Side-chain replacements in a nanobody designed against ribosomal protein uL29

The target was the bacterial large ribosomal subunit protein uL29, with this sequence: MKPSKIRDQSVQELENERTRLEEQIFKLRFQNAVGQLDNPLKIRTVRRDLARVRTIMNEKLRAQASAPATEG

The starting nanobody, numbered sequentially along its chain like the target, was: QVQLVESGGGLVQAGGSLRLSCAASGFTSKLYAMHWYRQAPGKEREWVAAIMSTDDEAHYADSVKGRFTISRDNAKNTVYLQMNSLKPEDTAVYYCNVALYIGDGYFEDYWGQGTQVTVSS

In silico complex, binder last:
């Protein structure tokens, strides 16, 4: 996923993307362990994307937590 | 805490059968894989069979394909290894392993104490 596209997503969209990436890493690790993974470098790529999503999601959550409460 | 308990090992004549069990407890993640490994004396541990928590598809090393069957019960935290047509080469300590997702793209491996399988000729 391109970095600029990650920053355009909402916290909920980032949470959904985090879940998808986690499942992908799980499947890739399993495939590697059973000798069915052709490109072991892909795990590193997905892990990097997951770290980026997590970082941006945490930044957005901190900004939301610091915002003044709005009268509802 | 994570606990893995293997059972079902023993002594059997060549051509015989054994069924191993592994009961896993003490974790809450739904993303994990359960494996059977084995280690013969003086050799490196080798992978035997595996099943993922997300489906029931079984995977086998070539050396055991067609003879061994891995399965999981409805509780999803217990796996079995049905070992048929056993050969003296299958003699090893058999270990249950869970590869448990712990977050941020990383996994931890937990191992049981192992169960001895001895196949006499």
């Amino acid at each position: 996923m391109k970095p600029s596209k990650i920053r355009d997503q909402s916290v909920q969209e980032l949470e959904n993307e985090r879940t998808r990436l986690e499942e992908q890493i799980f499947k890739l690790r399993f495939q590697n362990a059973v000798g069915q993974l052709d490109n072991p470098l892909k795990i590193r790529t997905v892990r990097r994307d997951l770290a980026r999503v997590r970082t941006i999601m945490n930044e957005k959550l901190r900004a939301q937590a610091s915002a003044p409460a709005t009268e509802g | 805490q994570v606990q893995l308990v293997e059972s079902g090992g023993g002594l059997v004549q060549a051509g015989g059968s054994l069924r191993l069990s592994c009961a896993a407890s003490g974790f809450t993640s739904k993303l994990y894989a359960m494996h059977w490994y084995r280690q013969a004396p003086g050799k490196e541990r080798e992978w035997v069979a595996a099943i993922m928590s997300t489906d029931d598809e079984a995977h086998y090393a070539d050396s055991v394909k067609g003879r061994f069957t891995i399965s999981r019960d409805n509780a999803k935290n217990t796996v079995y290894l049905q070992m048929n047509s056993l050969k003296p080469e299958d003699t090893a300590v058999y270990y249950c392993n869970v590869a448990l997702y712990i977050g941020d793209g990383y996994f931890e491996d937990y191992w049981g104490q192992g169960t001895q399988v001895t196949v006499s000729s």

All structures and binding effects described here were predicted by computation, not measured.

1. Given the replacements leucine 31 to histidine in CDR1 and tyrosine 106 to arginine in CDR3, the model expected essentially unaltered binding. His31 kept the leucine's contact with target Phe26 and added a hydrogen bond to target Glu23, while Arg106 lost the tyrosine's contact with target Arg47. Gain and loss may have cancelled. The starting design remained the template, the best design so far and the basis of the next round.

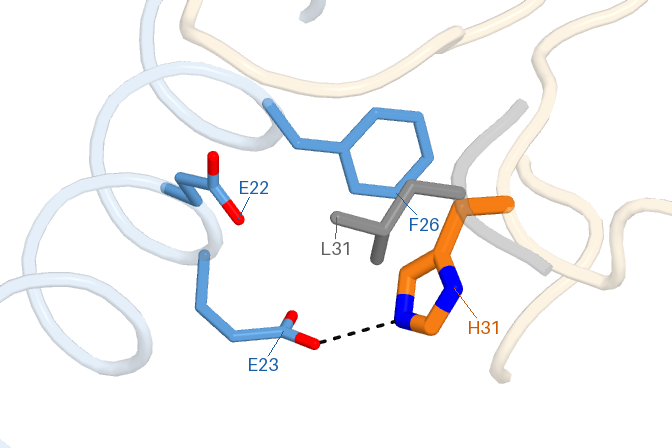
Leucine 31 to histidine beside target Glu22, Glu23 and Phe26, with the old side chain gray, the new one orange and target residues blue. Each close-up shows one of several predicted models, with close polar atoms joined by dashes; the description keeps to bonds found in a majority of the models.

2. The variant assessed next had glycine 105 to arginine in CDR3, and its predicted binding was weaker than the template's. Gly105 had hydrogen-bonded through its backbone to target Arg47. The variant could not be placed reliably, so its contacts were unknown, but a side chain here may have crowded the loop's close approach. The glycine stayed.

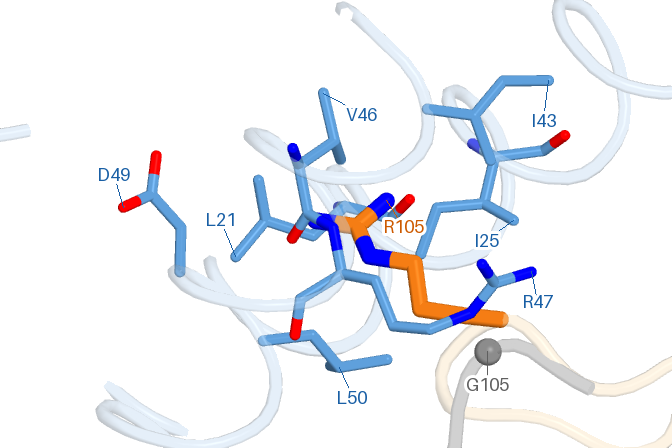
Glycine 105 to arginine, overlaid on the template's pose, near target Ile25, Ile43, Val46, Arg47 and Leu50.

3. The variant with methionine 52 to aspartate in CDR2 was a keeper, predicted to bind better. Like the methionine, Asp52 lay against target Phe26 and Phe30, but it also formed a salt bridge with target Lys27. The gain probably came from pairing that charge without giving up the aromatic contacts. This variant became the template.

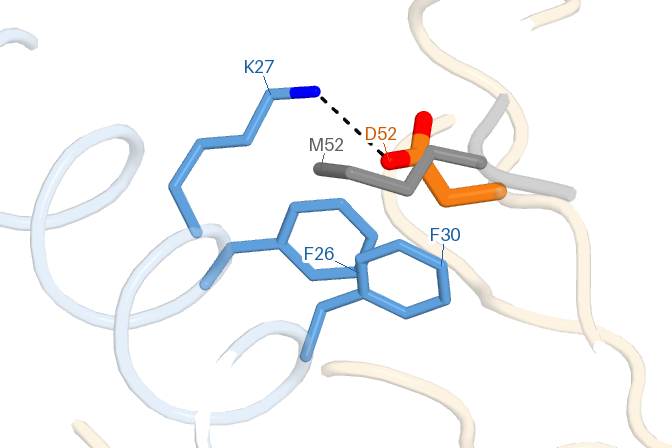
Methionine 52 to aspartate with target Phe26, Lys27 and Phe30.

4. With leucine 31 to arginine, the model expected diminished binding. Arg31 still rested on target Phe26 and gained a salt bridge with target Glu22, so the contacts did not explain the decline. An added ion pair need not repay the cost of ordering a flexible side chain and stripping away its water. The template kept Leu31.

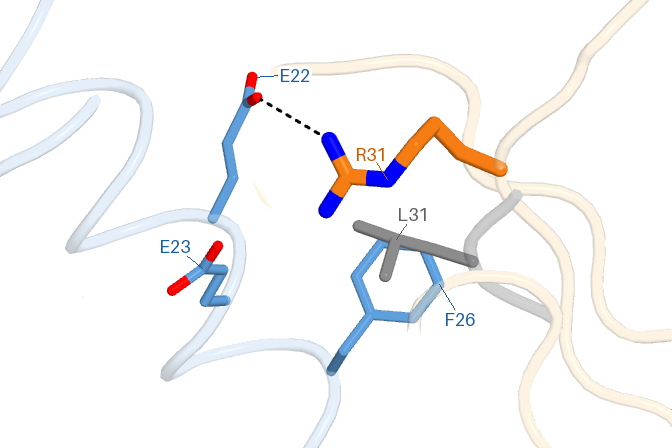
Leucine 31 to arginine with target Glu22, Glu23 and Phe26.

5. This round combined tyrosine 32 to leucine in CDR1 with threonine 54 to lysine in CDR2, and predicted binding was far weaker than the template's. Tyr32 had only grazed target Phe26, whereas Thr54 had pressed against it and hydrogen-bonded to target Lys27. No dependable pose emerged. Repulsion between the new lysine and Lys27 was a plausible cause, though untested on its own. Neither replacement was kept.

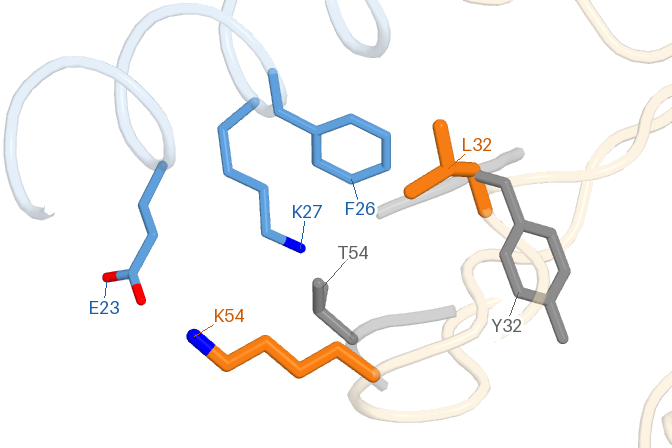
Threonine 54 to lysine and tyrosine 32 to leucine, overlaid on the template's pose, near target Glu23, Phe26 and Lys27.

6. The variant with alanine 58 to threonine in CDR2 and, in CDR3, alanine 99 to aspartate, aspartate 104 to tryptophan and glutamate 108 to arginine was a keeper, predicted to bind far better. Trp104 exchanged a salt bridge with target Arg54 for broad contact with target Arg18, Leu50, Arg54 and Met57, plus a backbone hydrogen bond to target Glu22. An indole ring suits such a mixture of nonpolar side chains and arginines. Asp99 formed a salt bridge with target Arg29, which the binder's Asp109 relinquished. The binder's Glu57 gained contacts with target Lys27, Phe30 and Gln31, while its Tyr106 left target Arg47. Positions 58 and 108 made no lasting contact before or after, so Trp104 and Asp99 seemed the likeliest contributors. All four replacements entered the template.

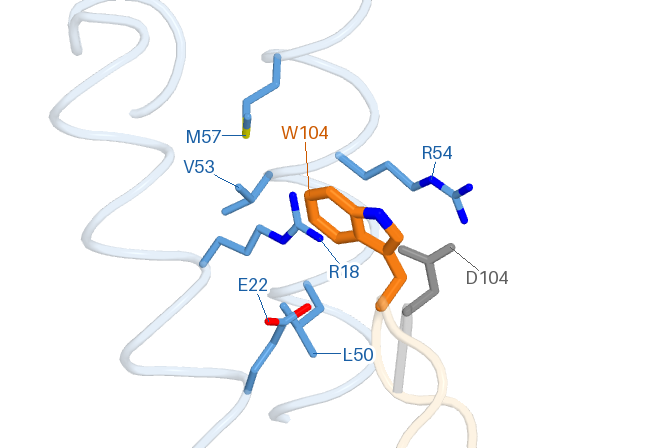
Aspartate 104 to tryptophan with target Arg18, Glu22, Leu50, Val53, Arg54 and Met57.

7. Given tryptophan 104 to glutamine and aspartate 109 to tyrosine, both in CDR3, the model expected about the same binding. Gln104 retained only the contact with target Arg54, and Tyr109 merely brushed target Arg29. Meanwhile the binder's Ala33 reached target Phe26 and its Tyr106 returned to target Arg47. These gains may have compensated, or the large ring may not have been essential. The template was unchanged.

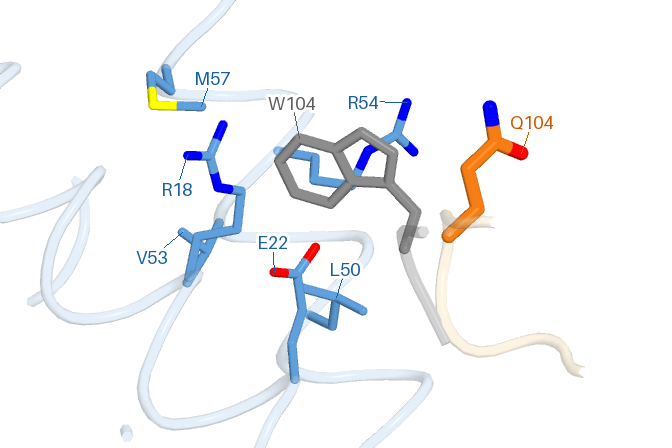
Tryptophan 104 to glutamine with target Arg18, Glu22, Leu50, Arg54 and Met57.

8. The next variant carried histidine 59 to phenylalanine in CDR2 with glycine 103 to tyrosine, tryptophan 104 to glutamate and glycine 105 to tryptophan in CDR3, and its predicted binding was far weaker. His59 had lain against target Phe30, Val34 and Gln36, and Gly103 had skirted target Glu22. The new pose was uncertain. Exchanging both glycines for bulky rings might have distorted CDR3, but no single replacement could be blamed, and all were discarded.

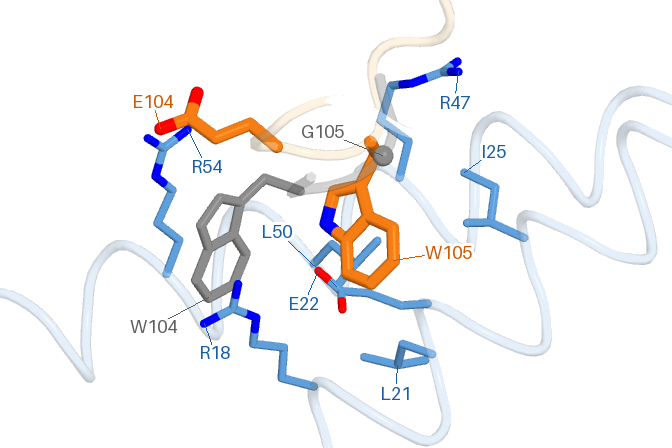
Tryptophan 104 to glutamate and glycine 105 to tryptophan, overlaid on the template's pose, near target Arg18, Glu22, Ile25, Arg47, Leu50 and Arg54.

9. The variant with leucine 31 to glycine, aspartate 52 to tyrosine, aspartate 99 to glycine and tyrosine 101 to asparagine was dropped, being predicted to bind far worse. Tyr52 still touched target Phe26, Lys27 and Phe30 but could not form the salt bridge. Gly99 lost the bridge to target Arg29, Gly31 hardly reached target Phe26, and Asn101 in CDR3 lost the tyrosine's hydrogen bond to target Glu22. The losses probably accumulated.

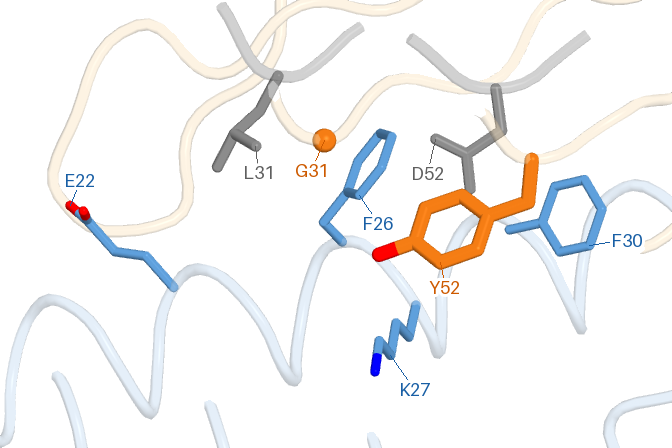
Aspartate 52 to tyrosine and leucine 31 to glycine with target Glu22, Phe26, Lys27 and Phe30.

10. With leucine 31 to arginine, alanine 33 to proline, aspartate 99 to alanine and tryptophan 104 to aspartate, the model expected greatly diminished binding. Pro33 in CDR1 preserved the contact with target Phe30, but Arg31 found no stable partner, Ala99 gave up the salt bridge to target Arg29, and Asp104 held only target Arg54. The binder's unchanged Asp52 also lost its bridge to target Lys27, suggesting a shifted interface. The template stood.

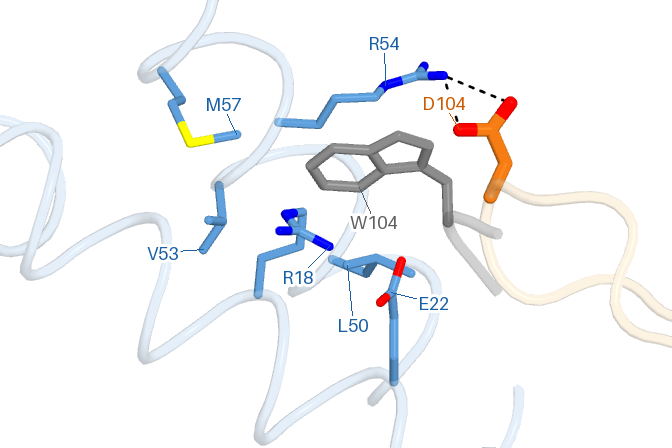
Tryptophan 104 to aspartate with target Arg18, Glu22, Leu50, Arg54 and Met57.

11. Here the variant paired leucine 31 to arginine with alanine 33 to isoleucine, and its predicted binding was stronger than the template's. Arg31 bridged to target Glu22 while touching target Phe26. Where the alanine had met only target Phe30, Ile33 also reached target Phe26 and Arg29, apparently filling space between them. Elsewhere, the binder's Tyr101 gained target Phe26 and its Tyr106 regained target Arg47, while its Ala50 drew back from target Phe30. Since Arg31 alone had fared worse in round 4, Ile33 was the likelier source of the gain, although the template had changed in between. Both replacements were carried forward.

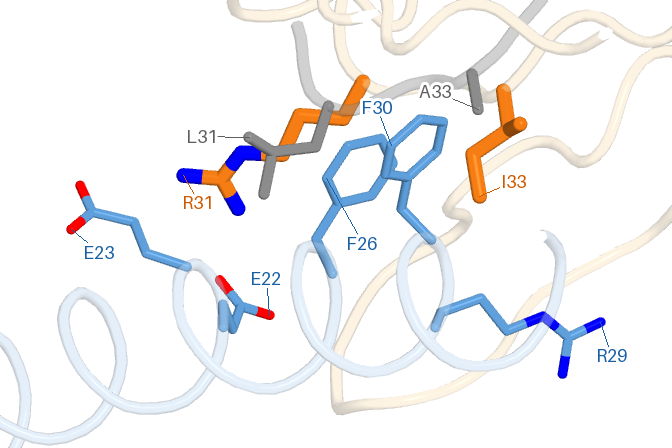
Leucine 31 to arginine and alanine 33 to isoleucine with target Glu22, Glu23, Phe26, Arg29 and Phe30.

12. The variant with aspartate 52 to leucine, threonine 54 to leucine, tryptophan 104 to glutamate and phenylalanine 107 to leucine was rejected, with far worse predicted binding. Leu52 lost the salt bridge to target Lys27, Leu54 moved from target Phe26 to Glu23, and Glu104 made only glancing contacts. Leu107 in CDR3 still met target Phe26 and Arg29, so the losses at the other positions seemed the more probable cause.

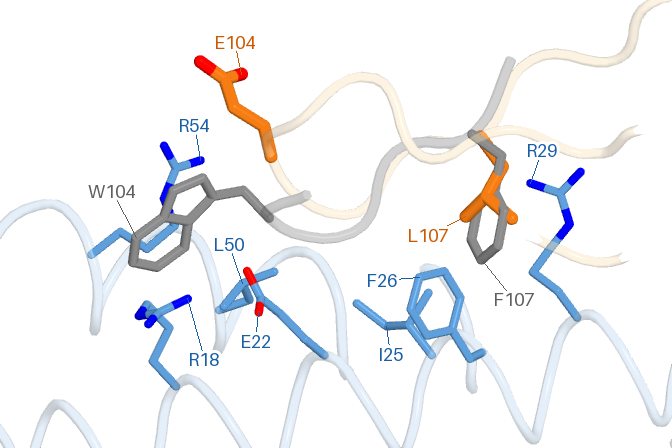
Tryptophan 104 to glutamate and phenylalanine 107 to leucine with target Arg18, Glu22, Phe26, Arg29, Leu50 and Arg54.

13. Given tyrosine 32 to arginine, the model expected binding on par with the template's. Both side chains only grazed target Phe26, so this CDR1 position appeared peripheral. That tolerance cast further suspicion on Lys54 in round 5, without clearing Leu32. The template retained Tyr32.

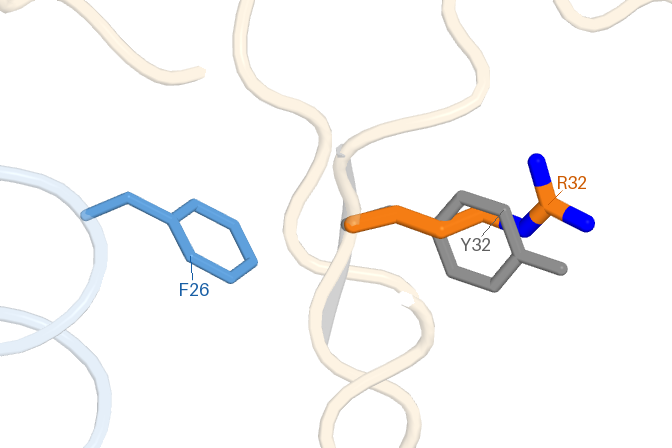
Tyrosine 32 to arginine beside target Phe26.

14. This round joined glutamate 57 to aspartate in CDR2 with aspartate 99 to lysine, tyrosine 101 to phenylalanine and glycine 105 to methionine, and predicted binding was far weaker. The model settled on no trustworthy pose. Plausibly, Lys99 repelled target Arg29, the shorter Asp57 reached target Lys27 less well, or Met105 crowded the loop. Phe101 also lacked the hydroxyl that could hydrogen-bond to target Glu22. These effects could not be separated, and nothing was retained.

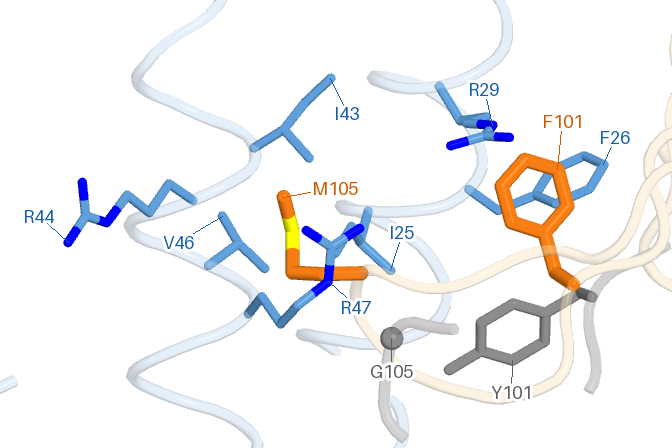
Glycine 105 to methionine and tyrosine 101 to phenylalanine, overlaid on the template's pose, near target Ile25, Phe26, Arg29, Ile43 and Arg47.

15. The variant with isoleucine 33 to threonine and histidine 35 to lysine in CDR1, plus tyrosine 106 to glycine and phenylalanine 107 to leucine in CDR3, was dropped, being predicted to bind far worse. Its placement was unreliable. Side chains that had covered target Phe26, Arg29, Phe30 and Arg47 all became smaller, which may have hollowed out the interface. His35 had scarcely met target Ala33, but a lysine there added positive charge near an already basic surface.

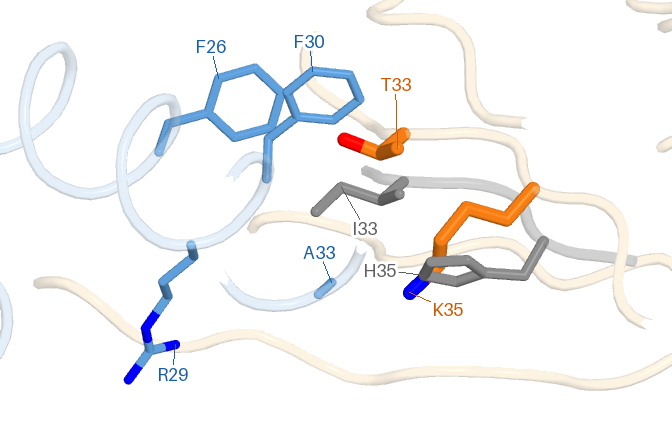
Isoleucine 33 to threonine and histidine 35 to lysine with target Phe26, Arg29, Phe30 and Ala33.

16. With arginine 31 to phenylalanine, aspartate 52 to methionine, tryptophan 104 to aspartate and tyrosine 106 to glycine, the model expected greatly diminished binding. Phe31 and Met52 still lay against target Phe26 but lost the salt bridges to target Glu22 and Lys27, respectively. Asp104 engaged only target Arg54, and Gly106 let go of target Arg47. Reversing the gain of round 3 probably accounted for part of the decline. The template stayed.

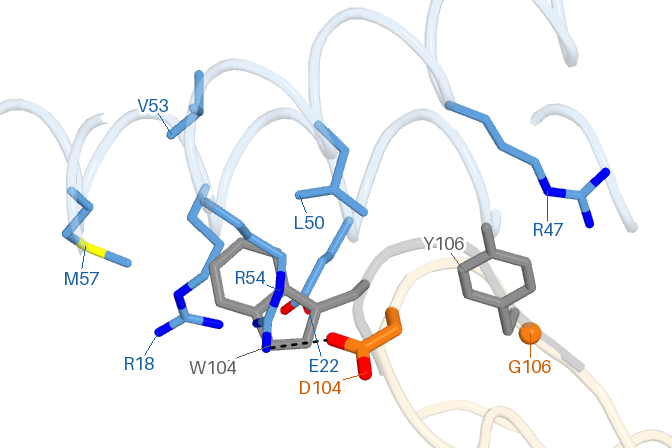
Tryptophan 104 to aspartate and tyrosine 106 to glycine with target Arg18, Glu22, Arg47, Leu50, Arg54 and Met57.

17. The variant assessed here changed alanine 50 to leucine, serine 53 to glutamate, aspartate 55 to glutamate and histidine 59 to tyrosine, all in CDR2, and its predicted binding was far weaker. Ala50 and His59 had faced target Phe30 and Val34, Ser53 had skimmed target Phe26, and Asp55 had bridged to target Lys27. Every side chain grew, so crowding was conceivable, but no credible pose was available to show it. The set was discarded.

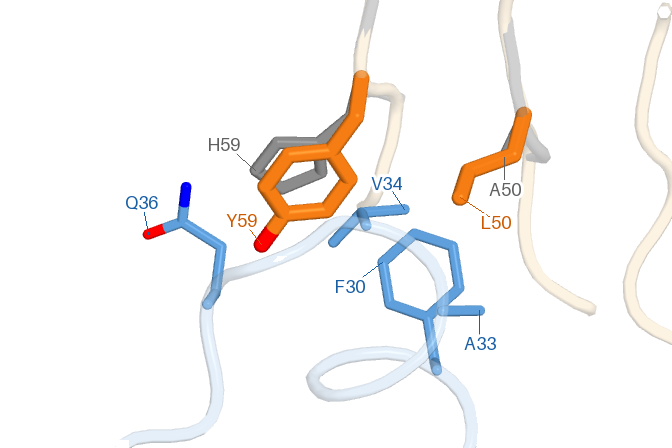
Histidine 59 to tyrosine and alanine 50 to leucine, overlaid on the template's pose, near target Phe30, Ala33, Val34 and Gln36.

18. The variant with tryptophan 104 to valine and glycine 105 to methionine was rejected, predicted to bind far worse. Valine offered much less surface to the patch around target Leu50, and methionine added bulk where the binder's backbone had met target Arg47. As with every variant lacking Gly105, the pose was unresolved, which suggested that the glycine mattered, although Val104 may have contributed.

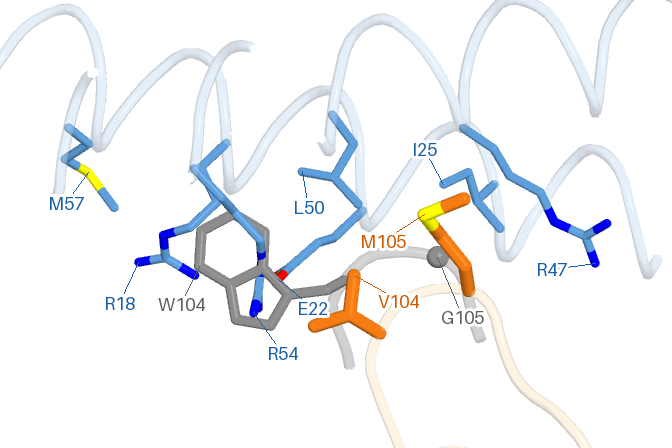
Tryptophan 104 to valine and glycine 105 to methionine with target Arg18, Glu22, Arg47, Leu50, Arg54 and Met57.

19. Given tryptophan 104 to aspartate alone, the model expected diminished binding. Asp104 formed a salt bridge with target Arg54 but lost the contacts with target Arg18 and Leu50 and the backbone hydrogen bond to target Glu22. Its carboxylate also lay close to that of Glu22. Because neutral glutamine had been tolerated in round 7, albeit with a second replacement, this repulsion may have mattered more than the loss of size. Trp104 was retained.

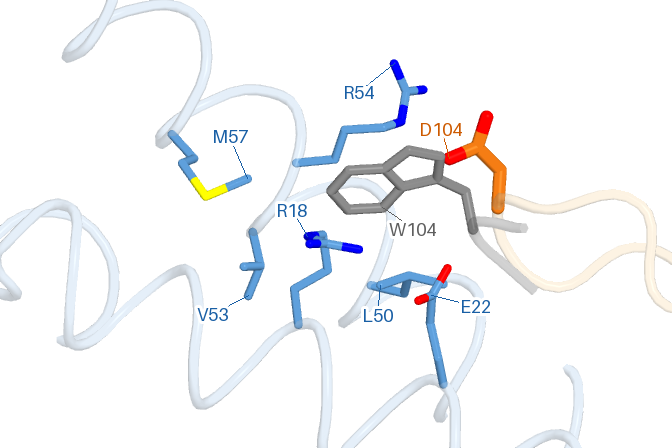
Tryptophan 104 to aspartate with target Arg18, Glu22, Leu50, Val53, Arg54 and Met57.

The best design overall was the template from round 11, predicted to bind far better than the start and with a confidently modelled interface. It carried Arg31, Ile33, Asp52, Thr58, Asp99, Trp104 and Arg108, and its sequence was: QVQLVESGGGLVQAGGSLRLSCAASGFTSKRYIMHWYRQAPGKEREWVAAIDSTDDETHYADSVKGRFTISRDNAKNTVYLQMNSLKPEDTAVYYCNVDLYIGWGYFRDYWGQGTQVTVSS

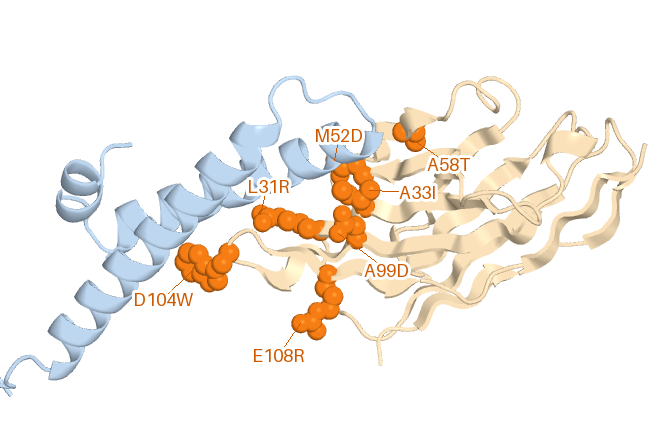
The final complex, with the target pale blue, the binder pale orange and side chains that differ from the start shown as orange spheres.

The predictions favored a binder that covered the helical face around target Phe26 and Phe30 with nonpolar surface and paired the neighboring charges. The binder's Ile33, Tyr101 and Phe107 supplied much of that cover, with Thr54 against Phe26 and His59 and framework Trp47 extending it to target Val34. Acidic side chains suited binder positions 52, 55 and 57, facing target Lys27, and position 99, facing target Arg29. Of these, only Asp52 was shown to help on its own. Target Glu22 accepted a hydrogen bond from Tyr101 and a salt bridge from Arg31, though the arginine was favored only in the design that also had Ile33.

At the patch formed by target Arg18, Leu50 and Arg54, the predictions favored an uncharged residue at binder position 104, with tryptophan making the broadest contact. Beside it they favored glycine at 105, whose backbone could reach target Arg47. They disfavored an acid at 104, a bulky side chain at 105, and combinations that removed the acids at 52 or 99, placed lysine near target Lys27 or Arg29, or enlarged several CDR2 side chains at once.